# Mutational analysis of a nanobody interface with an Enterococcus PemK/MazF toxin

A tyrosine on a helix near the C-terminus was the most distinctive residue of the site examined here, on a PemK/MazF family toxin from an Enterococcus type II toxin-antitoxin system. The site also included strands bearing a histidine and a phenylalanine, and a short loop of glycine and alanines. Nothing was measured: the structures were predicted, and every statement about binding was inferred from them.

Target sequence: MMMNKNDIFIGYLPFSNQLNTGKIRPVLLIAKENELVHVFKITSQYESKSKHIKKQYYQIQNWEEAGLKKKSWIDIGAAKTIDLNQLKIKKIGQLSINDQEHLALFIKAFYGAK

Starting nanobody (VHH) sequence: QVQLVESGGGLVRTGGSLRLSCAASGSTISLDNLKWYRQAPGLQREWIATILPAELRYYASSVEGRFTGSRENEETVYLYLNNLEPEDTAVYYCEVPDDDGENSYWGQGTQVTVSS

Modelled complex:
Amino acid sequence: MMMNKNDIFIGYLPFSNQLNTGKIRPVLLIAKENELVHVFKITSQYESKSKHIKKQYYQIQNWEEAGLKKKSWIDIGAAKTIDLNQLKIKKIGQLSINDQEHLALFIKAFYGAK
Amino acid sequence: QVQLVESGGGLVRTGGSLRLSCAASGSTISLDNLKWYRQAPGLQREWIATILPAELRYYASSVEGRFTGSRENEETVYLYLNNLEPEDTAVYYCEVPDDDGENSYWGQGTQVTVSS
């Protein structure tokens, strides 16, 4: 099955440093290399984050169109690599064209401003 | 415990090159969100590069075009330093965030000294 950049998937993502723990969450596909997929984490938990973490959160404008159930943010500082031989993910949508364009500008501004 | 280890620093002449490495001790930490910083004597630590998966690379303007990040395997992230100048003399650090991004793992640093 073809997986495309800017597709949104849901799946179980293990926590780093912790055995047998993790969270089911949506992710944005940024690239696929053989059986490895690279993603940004998507979250609905924005208000509880520190000021510096909020700076790396892109607010998805068309989240319903993208297949998400509530207001959501992409964490561009939380890239993850998923091995499809070990974990299963399911496509739930795709980021709208408008959000794809705005996300690219957001990433450039965030990293370019440092 | 998770620890990052930088290596590859040293003494080089102006115009020279070095390759820095950052690896995790132990097999459980992800290097997917790795950043490079440096701290010159008497100055504050400055961000110089962010090396994400998927060929996403971001650099501070002071090093763009001269420094290149690379992911040649899953265990190590590299930073190639080219056309070094005395102003590049600093301790270089790698850093990765924890899962929520509120805390970070840092390496001990590796000294880069550029002589005229």

Residues were numbered sequentially along each chain, not by an antibody scheme. In the starting model, nanobody D32 and N33 in CDR1 met the target stretch from A78 to T81, while T50, L52 and Y58 in CDR2 gathered around the target tyrosine, Y111. CDR3 made largely polar contacts, including a salt bridge from D99 to target K80. In each round, a script mutated the current lead, the best design up to that point.

## Round 1: E102T

The CDR3 mutation E102T was computed to be unfavorable, and the starting design remained the lead. The glutamate had hydrogen-bonded to both the backbone and the side chain of target S50. Threonine is shorter and uncharged, and may have been unable to reach that partner. The variant could not be placed reliably on the toxin, however, so its contacts were unknown.

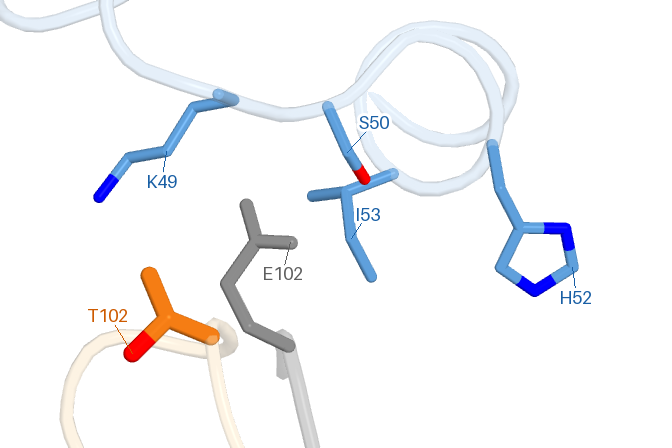
E102T near target K49, S50, H52 and I53, with the old side chain in gray, the new one in orange and target residues in blue. The close-ups each come from a single predicted structure, whose polar contacts are dashed; the discussion ignores those that don't recur across predictions.

## Round 2: Y58L

With Y58L in CDR2, predicted binding was reduced, and the mutation was dropped. The nanobody tyrosine had rested against I107 and Y111 on the target helix, whereas the leucine variant gave no dependable model of the complex. Leucine is hydrophobic but lacks the reach and flat face of an aromatic ring, which suggested that hydrophobicity alone was insufficient here.

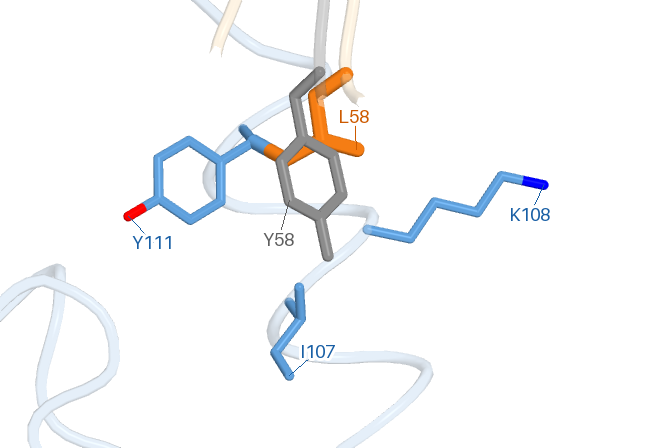
Y58L beside target I107, K108 and Y111.

## Round 3: T28S

T28S in CDR1 left predicted binding essentially unchanged and was not retained. Threonine had only grazed target N17, and serine made similarly marginal contact with target S16. The mutation kept a hydroxyl and removed a methyl group, which apparently mattered little at the edge of the interface.

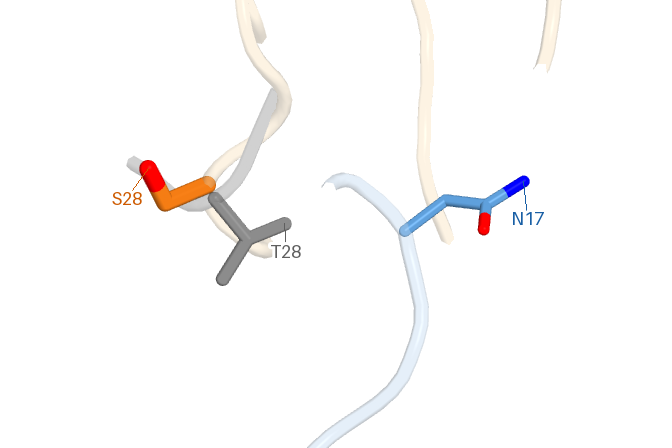
T28S shown with target N17.

## Round 4: Y58P

The Y58P variant was predicted to bind worse, so the current lead stood. The mutation removed the ring that had lain against target I107 and Y111, and no trustworthy arrangement of the complex emerged. Proline can also disturb a strand by restricting the backbone and removing its amide hydrogen, but loss of the tyrosine ring was the simplest explanation shared with the leucine result.

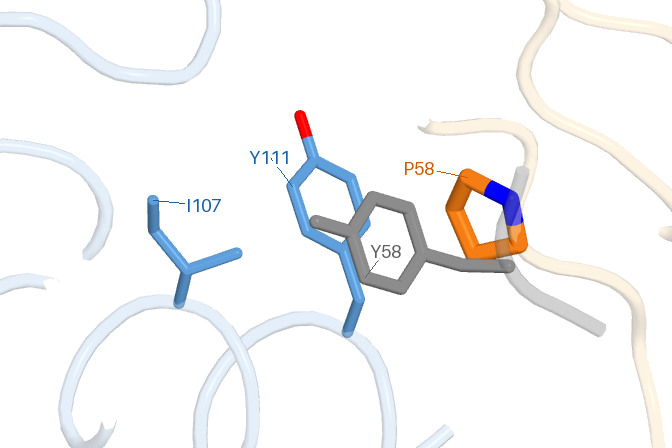
Y58P next to target I107 and Y111.

## Round 5: N33I

Computed binding went up with N33I in CDR1, and this variant became the current lead. Asparagine had contacted target A78 and A79 and hydrogen-bonded to their backbone. Isoleucine gave up those bonds but stayed against both alanines and also reached target G77 and Y111. A nonpolar side chain plausibly suited the space between this small-residue loop and the aromatic ring.

Nearby contacts shifted as well. Nanobody D32 gained a hydrogen bond to target H38 and lost one to the T81 backbone, while nanobody K35 met target Y111. In CDR2, P53 exchanged target A79 for I30, and L52 lost contact with target F40.

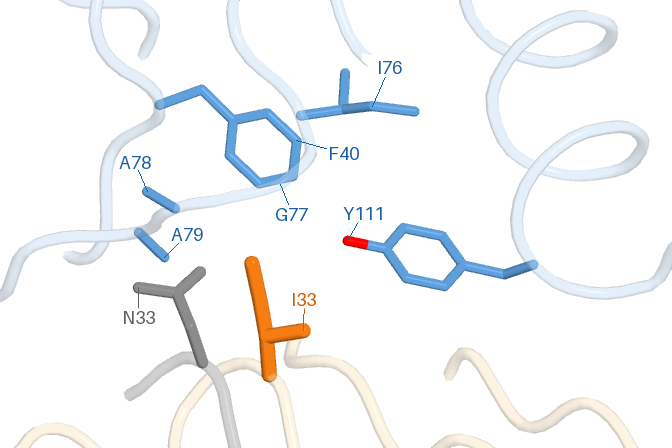
N33I among target F40, I76, G77, A78, A79 and Y111.

## Round 6: L52V

L52V in CDR2 was expected to hurt binding severely and was discarded. Leucine had pressed against target Y111, but the position of the valine variant on the toxin was uncertain. Valine is one carbon shorter and branches closer to the backbone, so it may have fallen short of the ring.

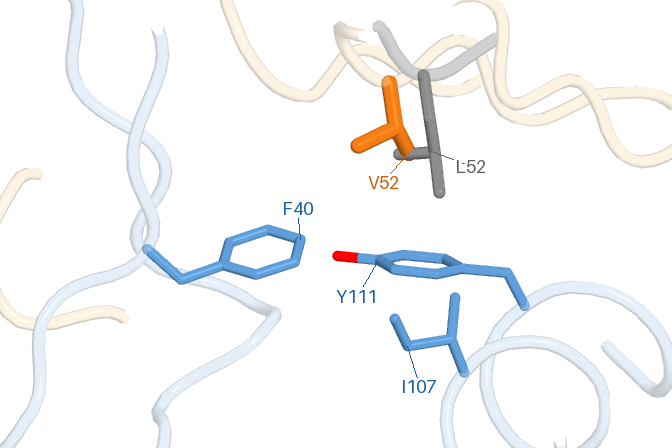
L52V with target F40, I107 and Y111.

## Round 7: K35Y

Predicted binding was reduced by K35Y, and the lead kept its lysine. That lysine had lain against target Y111. Tyrosine preserved the contact and added another with target K114, so the contacts did not explain the decline. Touching more of the target was not in itself a predicted gain.

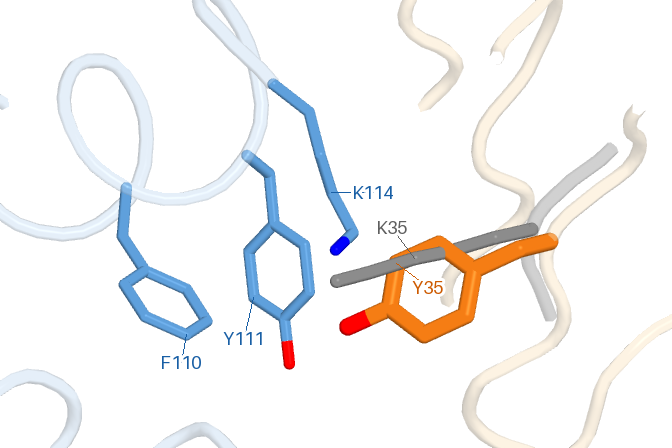
K35Y alongside target F110, Y111 and K114.

## Round 8: A54G

A54G in CDR2 was computed to be favorable and joined N33I in the current lead. Alanine had only brushed target I30 and A31, and glycine retained a faint contact with A31. Elsewhere, nanobody T50 gained a hydrogen bond to the backbone of target Y111, while nanobody D99 lost one to the backbone of target S16. The benefit was probably indirect: a smaller, more flexible residue may have let CDR2 settle against the helix.

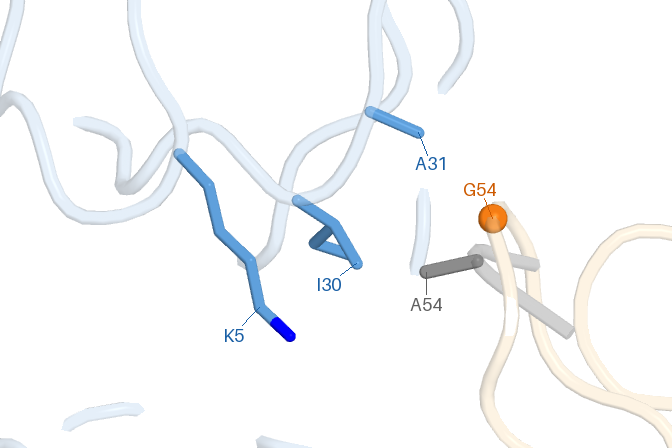
A54G near target K5, I30 and A31.

## Round 9: Y58R

Computed binding went down sharply with Y58R, which was rejected. In the current lead, the tyrosine spanned target I107, K108, Y111 and G112. Arginine kept only K108 and Y111, and nanobody W47 lost its contact with target A113. A positive charge beside target K108 may have added to the cost, but the leucine, proline and arginine results together pointed to a need for the broad ring.

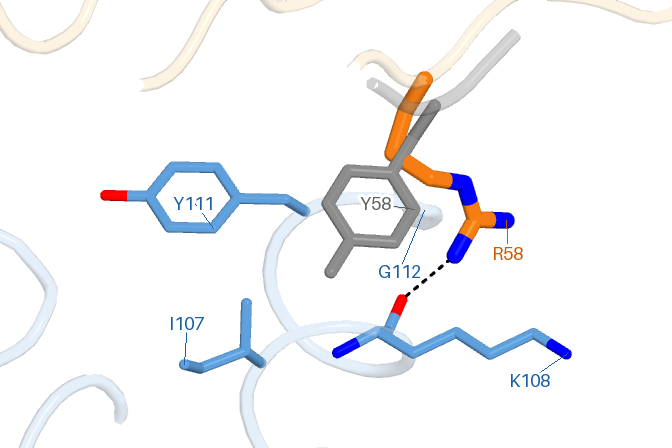
Y58R beside target I107, K108, Y111 and G112.

## Round 10: I33L

The I33L variant was predicted to bind worse, and isoleucine was kept. Isoleucine had contacted target G77, A79 and Y111, whereas leucine lost A79. The hydrogen bond from nanobody T50 to the target Y111 backbone also disappeared. Because the two residues are isomers, shape was the likely cause, with branching next to the backbone fitting the target loop more closely.

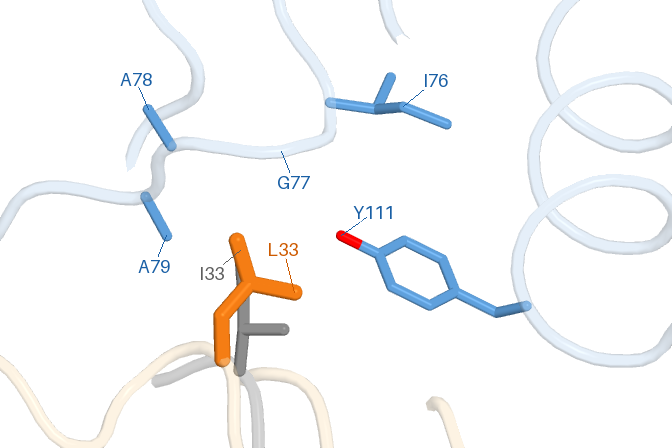
I33L with target I76, G77, A78, A79 and Y111.

## Round 11: D32Y

D32Y in CDR1 was computed to be strongly unfavorable, leaving the lead as it was. Aspartate had hydrogen-bonded to target H38 and T81 while lying against H38 and A79. Tyrosine kept the packing but made neither bond. Nanobody I33 also lost target G77, although the backbone of nanobody G101 gained a hydrogen bond to target H52. The bulky, rigid ring may have displaced CDR1 without compensating for the polar contacts it removed.

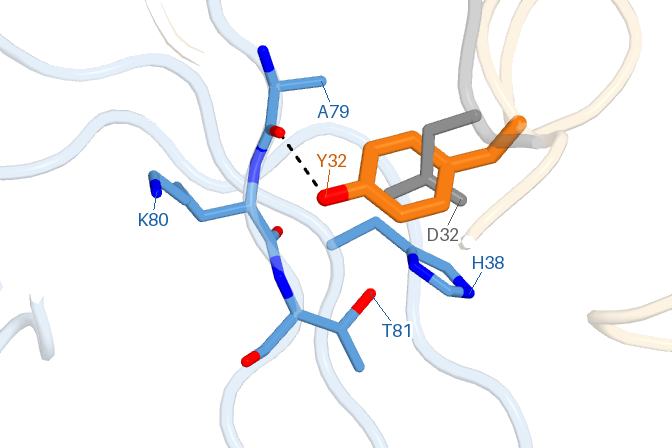
D32Y near target H38, A79, K80 and T81.

## Round 12: E102T

When E102T was made again, now on the N33I+A54G lead, predicted binding was improved, and the mutation was carried forward. In this background the glutamate rested on target I53 and no longer hydrogen-bonded to S50. Threonine had no consistent target partner. Nanobody W47 gained contact with target K114, while nanobody D99 lost its salt bridge to target K80.

These contacts did not clearly account for the gain. The contrast with round 1 nevertheless suggested that the glutamate had become dispensable once its hydrogen bonds were gone, and it showed that a mutation's predicted effect could reverse with its background.

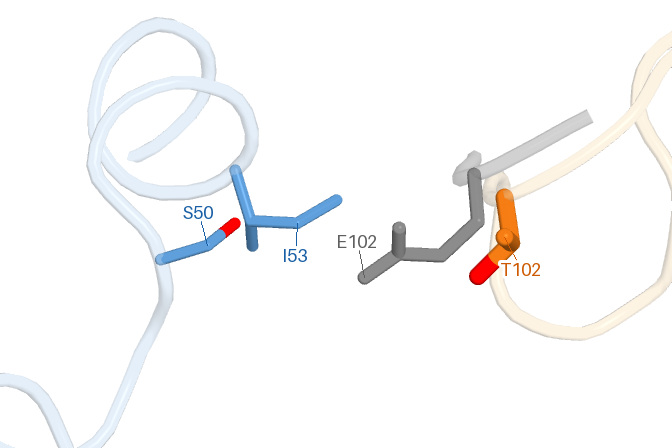
E102T beside target S50 and I53.

## Round 13: G54Y

G54Y greatly reduced predicted binding and was not kept. Glycine had just skimmed target A31, and the tyrosine variant could not be positioned with any certainty. The order of preference, glycine over alanine and far over tyrosine, implied that this turn of CDR2 had little room for a side chain or needed glycine's backbone freedom.

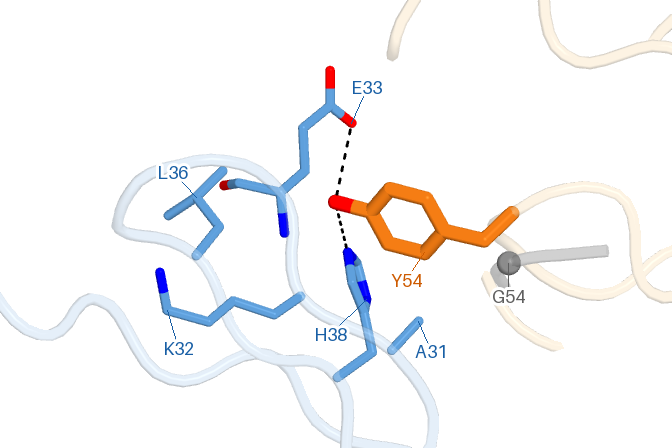
G54Y with target A31, K32, E33, L36 and H38.

## Round 14: I33Q+E55G+L56F

The combination I33Q+E55G+L56F was predicted to bind far worse and was set aside. In the current lead, I33 had contacted target G77, A79 and Y111, E55 had lacked a stable partner, and L56 had lightly touched target K5. The variant yielded no reliable complex for comparison. Returning a polar amide to position 33 was a plausible cause, given the earlier preference for isoleucine over asparagine, but the effects of the three mutations could not be separated.

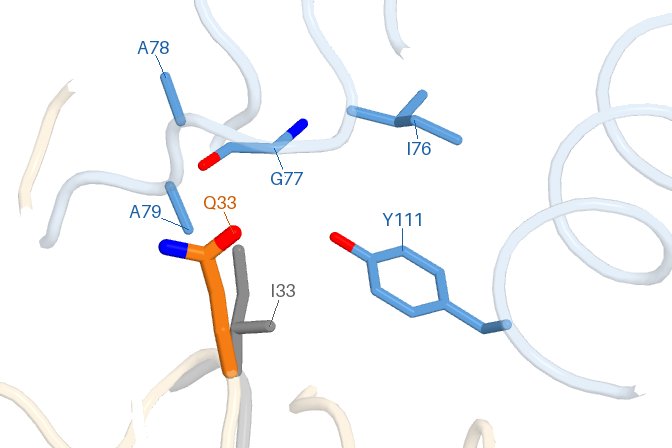
I33Q, with the variant overlaid on the earlier design's pose, among target I76, G77, A78, A79 and Y111.

## Round 15: P53Y

P53Y in CDR2 was expected to hurt binding substantially, so proline stayed. It had fitted against target I30 and H38. Tyrosine contacted A31 in place of I30, and both touched and hydrogen-bonded to H38. Nanobody I33 gained target A78, but nanobody D32 lost its hydrogen bond to target T81, and nanobody W47 lost target K114. Proline's compact ring may have held the loop in a shape that was worth more than the new hydrogen bond.

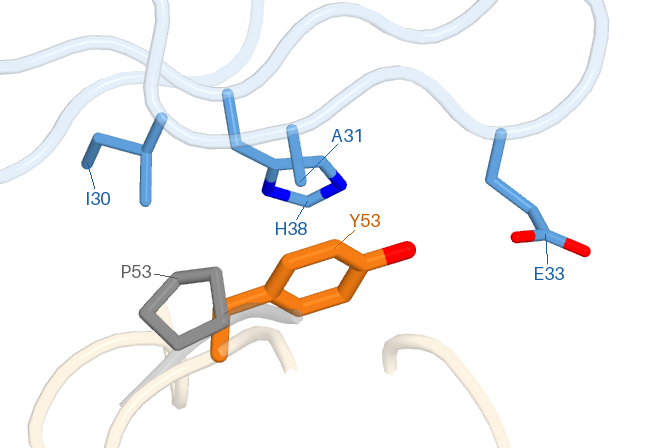
P53Y near target I30, A31, E33 and H38.

## Round 16: D32M+L52M+L56V

Computed binding went up with D32M+L52M+L56V, and all three mutations entered the lead. At position 32, methionine lay against target H38, replacing the aspartate's hydrogen bonds to H38 and T81. M52 preserved leucine's contact with target Y111, and V56, like the leucine before it, scarcely reached target K5. Nanobody I33 gained target F40 and A78 while losing G77, and nanobody P97 also met target A78.

Flexible methionines may have allowed closer nonpolar packing across the center of the interface, although no single mutation could be credited. The result did indicate that the hydrogen bonds at position 32 were dispensable in this combination.

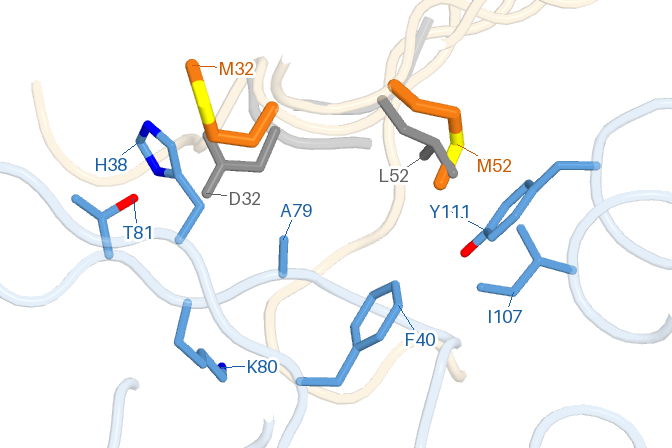
D32M+L52M with target H38, F40, A79, K80, T81, I107 and Y111.

## The final design

The best design overall was the round 16 lead, which carried D32M+N33I+L52M+A54G+L56V+E102T. It was predicted to bind far better than the starting nanobody, and its interface was modelled with confidence.

Final sequence: QVQLVESGGGLVRTGGSLRLSCAASGSTISLMILKWYRQAPGLQREWIATIMPGEVRYYASSVEGRFTGSRENEETVYLYLNNLEPEDTAVYYCEVPDDDGTNSYWGQGTQVTVSS

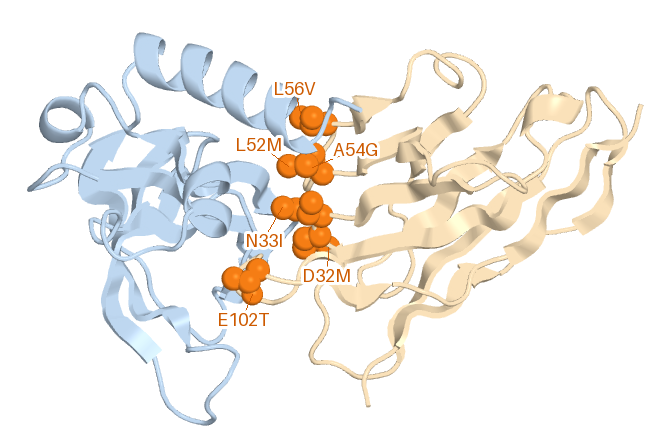
The whole final complex, with the target in pale blue, the nanobody in pale orange and the side chains that differ from the start as orange spheres.

## What the predictions favored

The predictions favored a largely nonpolar collar around target Y111, formed by nanobody I33, K35, T50, M52 and Y58, with T50 also hydrogen-bonding to the Y111 backbone. Framework W47 covered the adjacent target tail from G112 to K114, while nanobody M32 and P53 lay against target H38. CDR3 added polar contacts, from D99 to target S16 and K80 and from the D100 backbone to target Q56. Nanobody positions 47, 50, 99 and 100 were never mutated, so their roles rested on modelled contacts alone.

Among the nanobody side chains tried, the preferred ones were a beta-branched hydrophobic isoleucine at 33, an aromatic tyrosine at 58, and a nonpolar residue with the reach of leucine or methionine at 52. CDR2 fared best with a compact proline and glycine at 53 and 54. Methionine at 32 was supported only as part of a combination, and threonine at 102 only after the glutamate there had lost its hydrogen bonds. The predictions argued against removing the ring at 58, shortening 52, changing the branching or restoring an amide at 33, and placing a bulky tyrosine at 32, 35, 53 or 54.